# Changing a minibinder against ribosomal protein uL29

The target is bacterial large ribosomal subunit protein uL29.

Target sequence: MSKIADFKELTIKELEARKSELRHEAFNLRIQQQGGQLEKPHLLRSIRRDAARIETVLAEKRNAAKSAK

Starting binder sequence: MSLEQIAEQFSGLTTVEQVRRQLADNEKVYRDMVREDIAAAGGDEERLRSLIAETIESYLNFHRVLMALLAKAKARQ

This is the structural model for those sequences.
Amino acid sequence: MSKIADFKELTIKELEARKSELRHEAFNLRIQQQGGQLEKPHLLRSIRRDAARIETVLAEKRNAAKSAK
Amino acid sequence: MSLEQIAEQFSGLTTVEQVRRQLADNEKVYRDMVREDIAAAGGDEERLRSLIAETIESYLNFHRVLMALLAKAKARQ
């Protein structure tokens, strides 16, 4: 689930859970990077990109939910 | 990550000095992520509390494993 369009199909709760998972994984990869053990640095970049896409979709969904009231 | 996966990642740390260095590195990552969480919250206190809670949970999972390794390393001295 790496494209912003795939994230738009998810509910707010699903997106929040996915964001939490990515943040925990980012912590782990940063630990590996700090110790010189991160062999695939593109994984950290990919996680950061996905987190930014999720934040964009969350903002859109939260604004839409506010306007619908 | 499971605690088992974290233990495997650090399986090469056998001396007190190695484990203490890893603890210091993990604390630096923790501090850096908290700083980023503060910036990301943008003044929203509830959001900040939520972000920091997740960062603390991640840190503590690694910390528990390293403290066990530290005890083992101290027993070998």

All structures and binding effects described here are inferred by computation, not observed in experiments.

## Round 1: E54->Y

According to the prediction, E54->Y makes the binder worse at holding the target. E54, on the binder's third helix, forms a salt bridge with target R23 and a hydrogen bond with target S20. Tyrosine lies against target K19, S20 and R23 but makes neither bond, and the backbone hydrogen bond from binder L51 to target R23 also disappears. A neutral ring seems a poor substitute for a charge partner. The starting design remains the baseline.

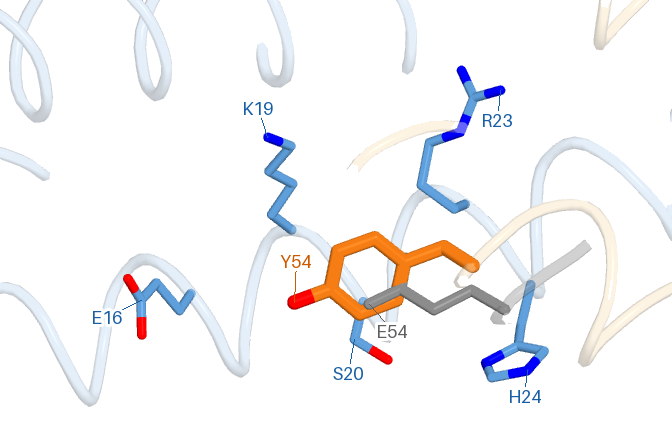
E54->Y with the old side chain in gray, the new one in orange, and target E16, K19, S20, R23 and H24 in blue. Throughout, dashed lines are the polar contacts of just the one model drawn; the text follows the consensus of the predictions, so the two can differ.

## Round 2: E36->R/E54->R

The E36->R/E54->R variant is predicted to bind more loosely than the baseline and is dropped. On the binder's second helix, E36 pairs with target R30, whereas arginine puts two positive charges together. Binder R54 touches target S20 and H24 but loses the salt bridge to target R23, which also loses its hydrogen bonds with binder L51 and T55. Either charge reversal could be responsible.

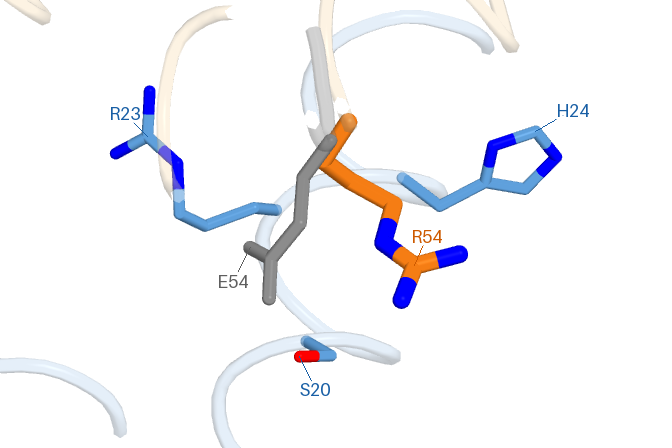
E54->R beside target S20, R23 and H24.

## Round 3: D25->H

With D25->H, the binder likely ranks alongside the baseline in predicted binding. D25, on the binder's second helix, rests against target Q34. Histidine adds hydrogen bonds to that residue and the backbone of target R30, and reaches target I31. Nearby, binder Q22 gains a hydrogen bond while binder V29 loses touch with target Q34. The contacts do not explain why these additions bring no benefit, and the change is not kept.

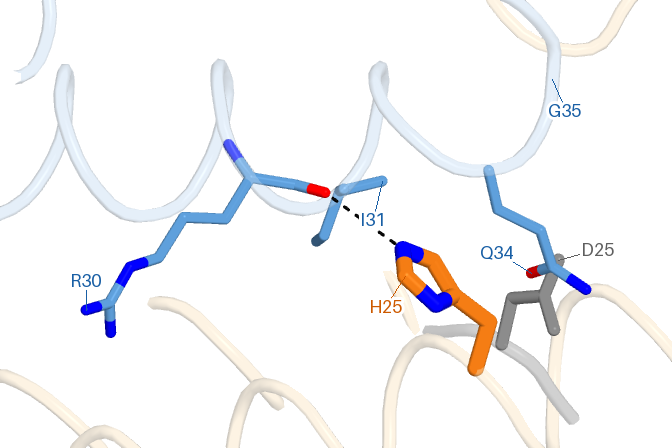
D25->H with target R30, I31, Q34 and G35.

## Round 4: Q9->T/F62->H

The modelled interaction with the target benefits from Q9->T/F62->H. On the binder's first helix, Q9 only grazes the target, while threonine hydrogen-bonds to target N28. On the third helix, H62 keeps phenylalanine's contacts with target F27, N28 and I31 and adds its own hydrogen bond to N28. Histidine offers both a flat ring and polar nitrogens, which plausibly suits this partly polar patch, but either change could supply the gain. Both enter the baseline.

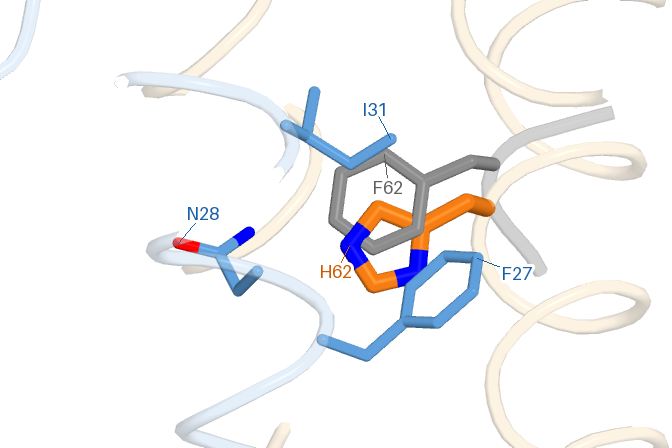
F62->H with target F27, N28 and I31.

## Round 5: D32->N/E54->K

Predicted binding under D32->N/E54->K is severely impaired. The variant cannot be placed reliably on the target, so there are no new contacts to read. In the baseline, binder D32 on the second helix hardly reaches target R30, whereas binder E54 pairs with target R23. Turning that attraction into repulsion is the likelier cause, though the two changes are not separated. Neither is kept.

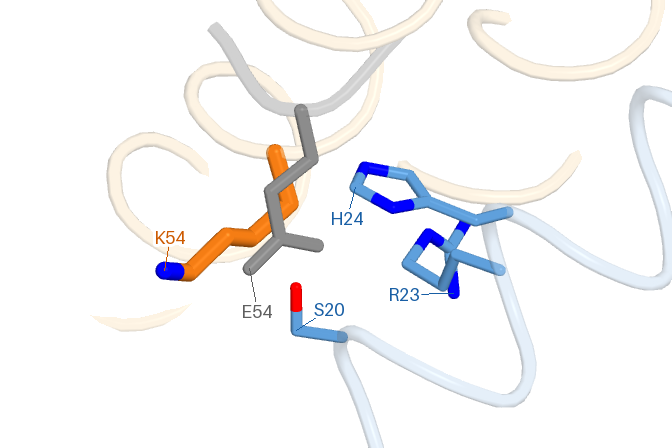
E54->K shown with target S20, R23 and H24.

## Round 6: E54->Y

According to the prediction, E54->Y makes the current baseline worse at holding the target. Tyrosine again lies along target K19, S20 and R23, and now also hydrogen-bonds to the backbone of target E16. Yet the salt bridge is gone, and binder L51 loses its hold on target R23. The same result on two backgrounds suggests that charge matters more here than added surface. The binder keeps E54.

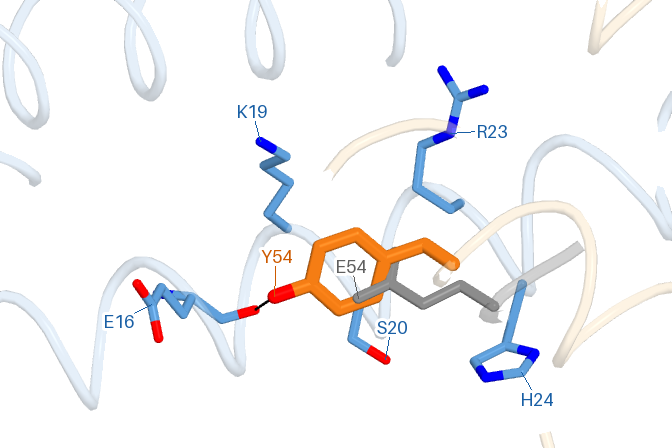
E54->Y among target E16, K19, S20, R23 and H24.

## Round 7: E36->W/E54->Q

The E36->W/E54->Q variant is expected to bind far more loosely than the baseline, and no trustworthy bound arrangement emerges. The changes remove the acidic partners of target R30 and R23 together. Glutamine has roughly glutamate's shape without its charge, and tryptophan is bulky and neutral. Losing both salt bridges is a reasonable explanation, although the large ring may add its own cost. The pair is discarded.

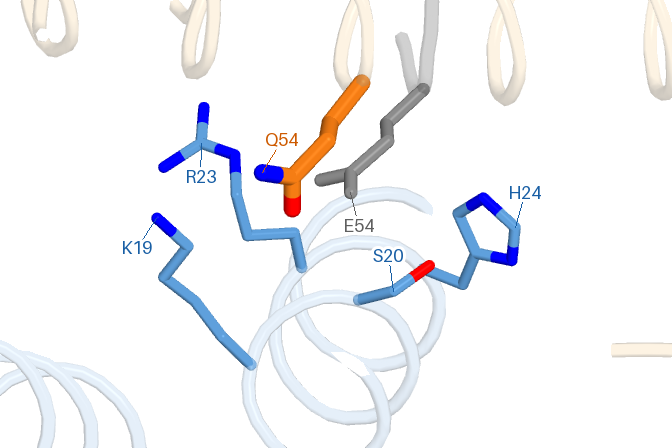
E54->Q shown with target K19, S20, R23 and H24.

## Round 8: L51->P/E57->S

With L51->P/E57->S, the binder likely ranks below the baseline in computed binding. Both positions lie on its third helix. Proline retains the backbone hydrogen bond to target R23 but loses leucine's packing against it, and the short serine scarcely reaches target H24, which glutamate touches. Proline also tends to disrupt helices, so lost contact and helix strain could both contribute. The baseline stands.

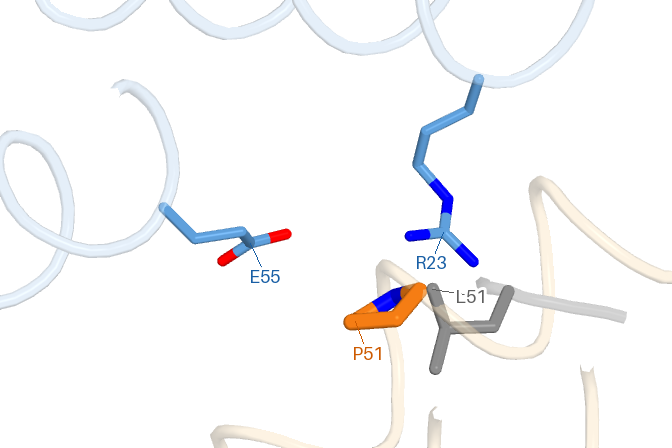
L51->P with target R23 and E55.

## Round 9: L51->I/S58->D

The predicted interaction is essentially unaffected by L51->I/S58->D. Isoleucine preserves both the packing and the backbone hydrogen bond at target R23. Further along the binder's third helix, D58 does what serine does, hydrogen-bonding to target H24 and touching target F27. Binder T9, Y30 and E57 lose contacts, but the changed positions keep their roles, which may explain the tolerance. Neither change is carried forward.

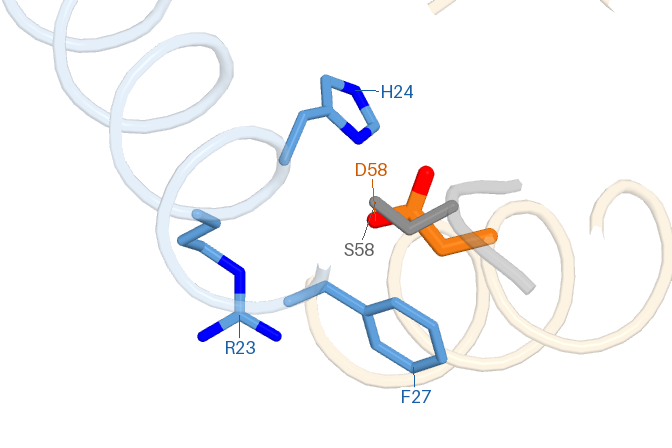
S58->D beside target R23, H24 and F27.

## Round 10: F10->E/E36->R

Modelled binding under F10->E/E36->R is impaired. F10, on the binder's first helix, makes a hydrophobic contact with target I31, while glutamate finds no lasting partner. Binder R36 gives up a salt bridge and sits near the like charges of target R30 and R48. Binder M1 and T9 also lose contacts with target N28. Both changes look chemically unfavorable, and their costs cannot be separated. Both are dropped.

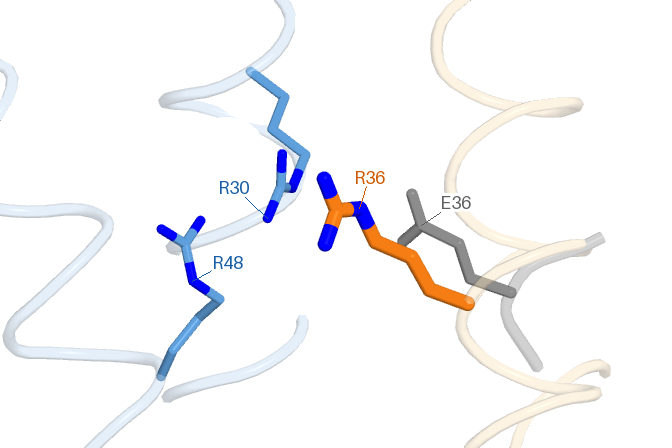
E36->R with target R30 and R48.

## Round 11: Q22->H

According to the prediction, Q22->H makes the binder better at holding the target. Q22, on the binder's second helix, only brushes target I31, whereas histidine hydrogen-bonds to Q37 in a target loop. Binder M1, T9 and K28 gain contacts with target E25, Q32 and Q34, respectively, while binder V29 and S58 lose some packing. The gain belongs to this lone change, perhaps through the new bond or a small resettling of the interface. H22 joins the baseline.

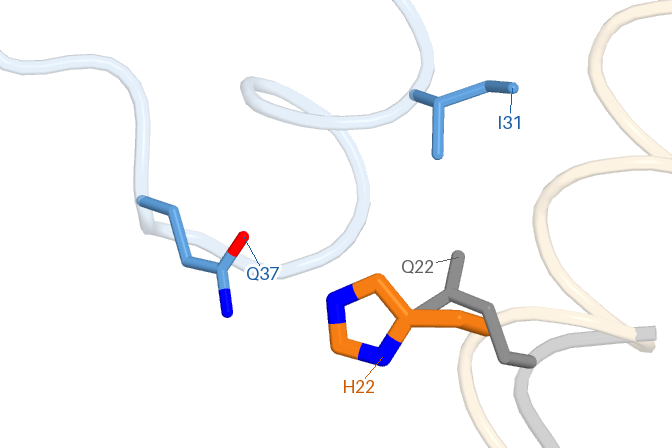
Q22->H with target I31 and Q37.

## Round 12: L3->I/V19->A/K28->S

The L3->I/V19->A/K28->S variant is probably indistinguishable from the baseline in predicted affinity. Binder positions 3 and 19, on the first and second helices, make no persistent target contact before or after. Shortening binder K28 to serine nearly removes its contact with target Q34, which suggests that this contact contributes little. The changes are not kept.

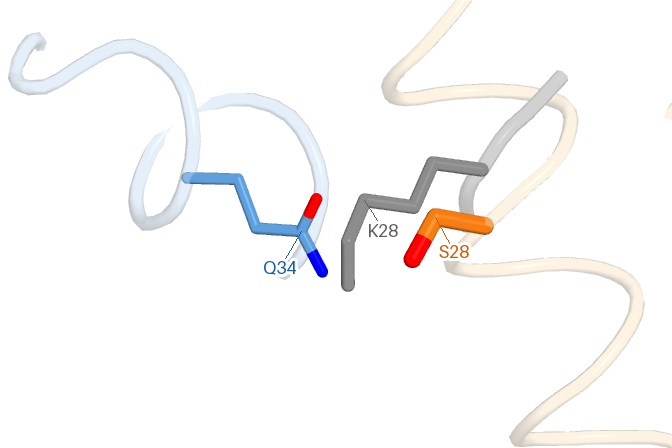
K28->S beside target Q34.

## Round 13: T9->Q/E54->D/R64->I

With T9->Q/E54->D/R64->I, the binder is predicted to rank alongside the baseline, which stays in place. Aspartate is shorter than glutamate, but binder D54 still pairs with target R23 and hydrogen-bonds to target S20, supporting the idea that this position needs a negative charge. Binder Q9 exchanges threonine's contact with target Q32 for a hydrogen bond to target N28, hinting that threonine is dispensable. Binder position 64, on the third helix, has no stable target contact in either form.

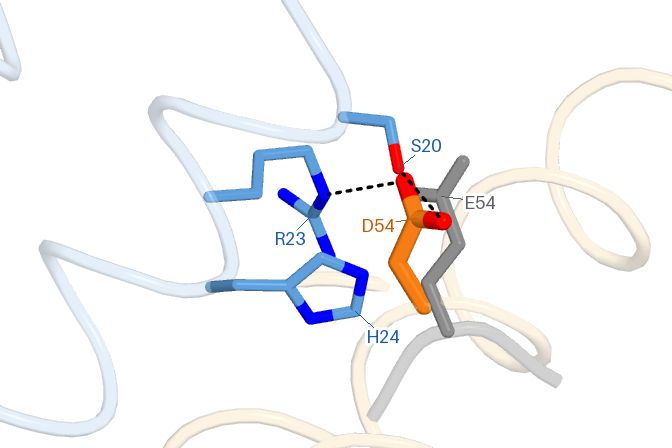
E54->D with target S20, R23 and H24.

## Round 14: D25->A/R47->K/Y59->H

The computed interaction benefits from D25->A/R47->K/Y59->H. Binder A25 keeps the contact with target Q34 and adds target I31, while binder H22 now touches target G35. Alanine favors helices, and its methyl group may suit the neighboring isoleucine better than a carboxylate does. On the binder's third helix, K47 remains near the like charge of target K19, and H59 skims target F27 as tyrosine does. Position 25 shows the clearest difference, but cannot be credited alone. All three changes enter the baseline.

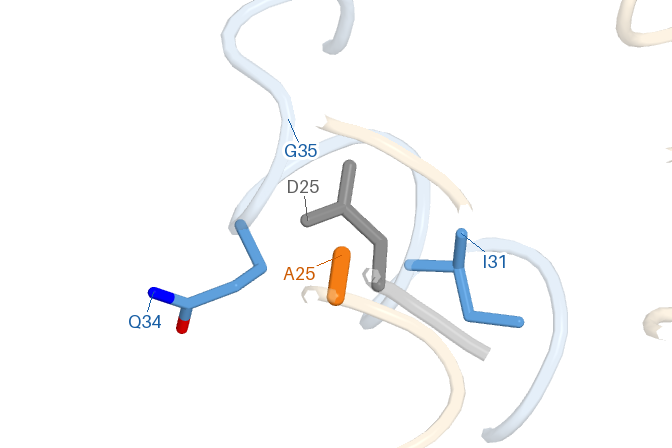
D25->A with target I31, Q34 and G35.

## Round 15: L13->Q/R21->H/H62->T

Predicted binding under L13->Q/R21->H/H62->T is greatly impaired. In a binder loop, Q13 loses leucine's contact with target Q37. On the second helix, binder H21 lacks arginine's reach and its hydrogen bond to the backbone of target G35. Binder T62 still hydrogen-bonds to target N28 and touches I31, but loses the ring's packing against target F27 and N28. Binder T9 and F10 shed contacts too, so the cost may be spread across this end of the interface. None of the changes is kept.

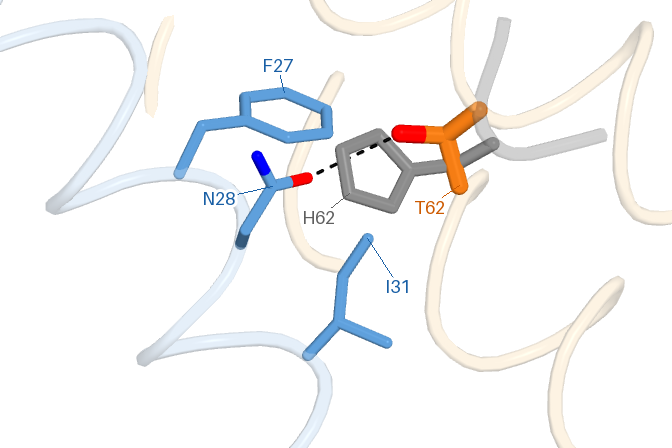
H62->T with target F27, N28 and I31.

## Round 16: F10->M/E54->D/R64->I

According to the prediction, F10->M/E54->D/R64->I makes the binder no better or worse at holding the target. Binder M10 loses touch with target Q32 but keeps the hydrophobic contact with target I31, so an aromatic ring seems unnecessary there. Binder D54 again preserves the salt bridge to target R23, and binder I64 finds no regular partner. The baseline is retained.

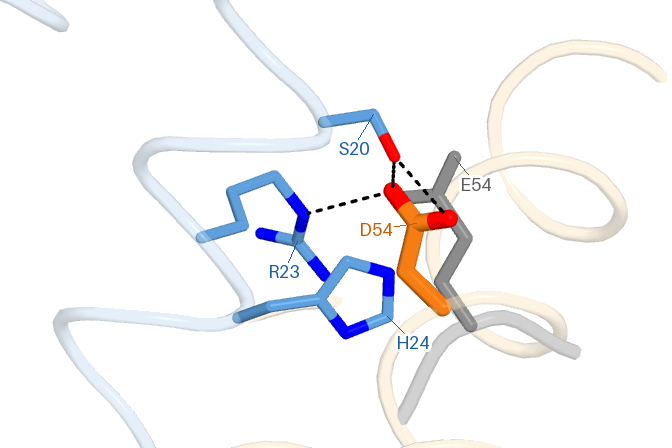
E54->D beside target S20, R23 and H24.

## The final design

The best design is the baseline set in round 14, carrying Q9->T/Q22->H/D25->A/R47->K/Y59->H/F62->H. It is predicted to bind far better than the start, with a confidently modelled interface.

Final binder sequence: MSLEQIAETFSGLTTVEQVRRHLAANEKVYRDMVREDIAAAGGDEEKLRSLIAETIESHLNHHRVLMALLAKAKARQ

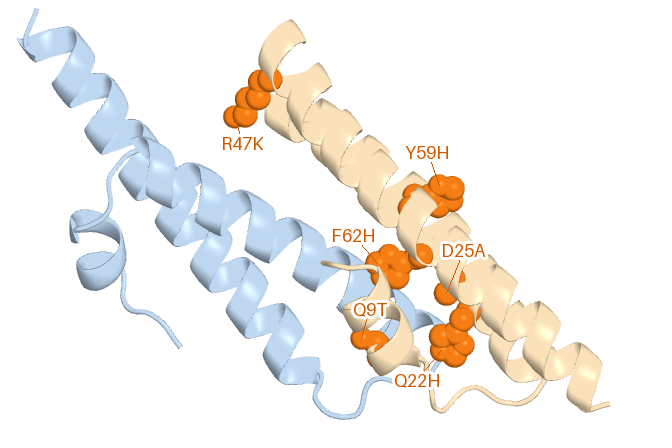
The whole final complex, with the target in pale blue, the binder in pale orange and side chains that differ from the start as orange spheres.

## What this target wants from a binder

The predictions favor acidic partners for the target's arginines. The clearest case is binder position 54, facing target R23: glutamate and aspartate both serve, while every variant with a neutral or positive residue there fares worse. Binder E36, facing target R30, also appears worth keeping, though it is never changed alone. Binder D37 and T55 also engage target R23 but are untested.

Around target F27, N28 and I31, the favored designs combine hydrophobic packing with hydrogen bonding. They have phenylalanine or methionine at binder position 10, alanine at 25 and histidine at 62, although all this evidence comes from combined changes. Near target G35 and Q37, binder H22 is the only individually isolated improvement, and binder L13 and the long R21 are sensible to retain. Along the third helix, binder position 51 accepts leucine or isoleucine, and 58 accepts serine or aspartate as a hydrogen-bond partner for target H24.

The predictions argue against putting positive charge opposite target R23 or R30, or trading a salt bridge for bulk. More tentatively, they disfavor proline at binder position 51, an acid at 10 and loss of the ring at 62.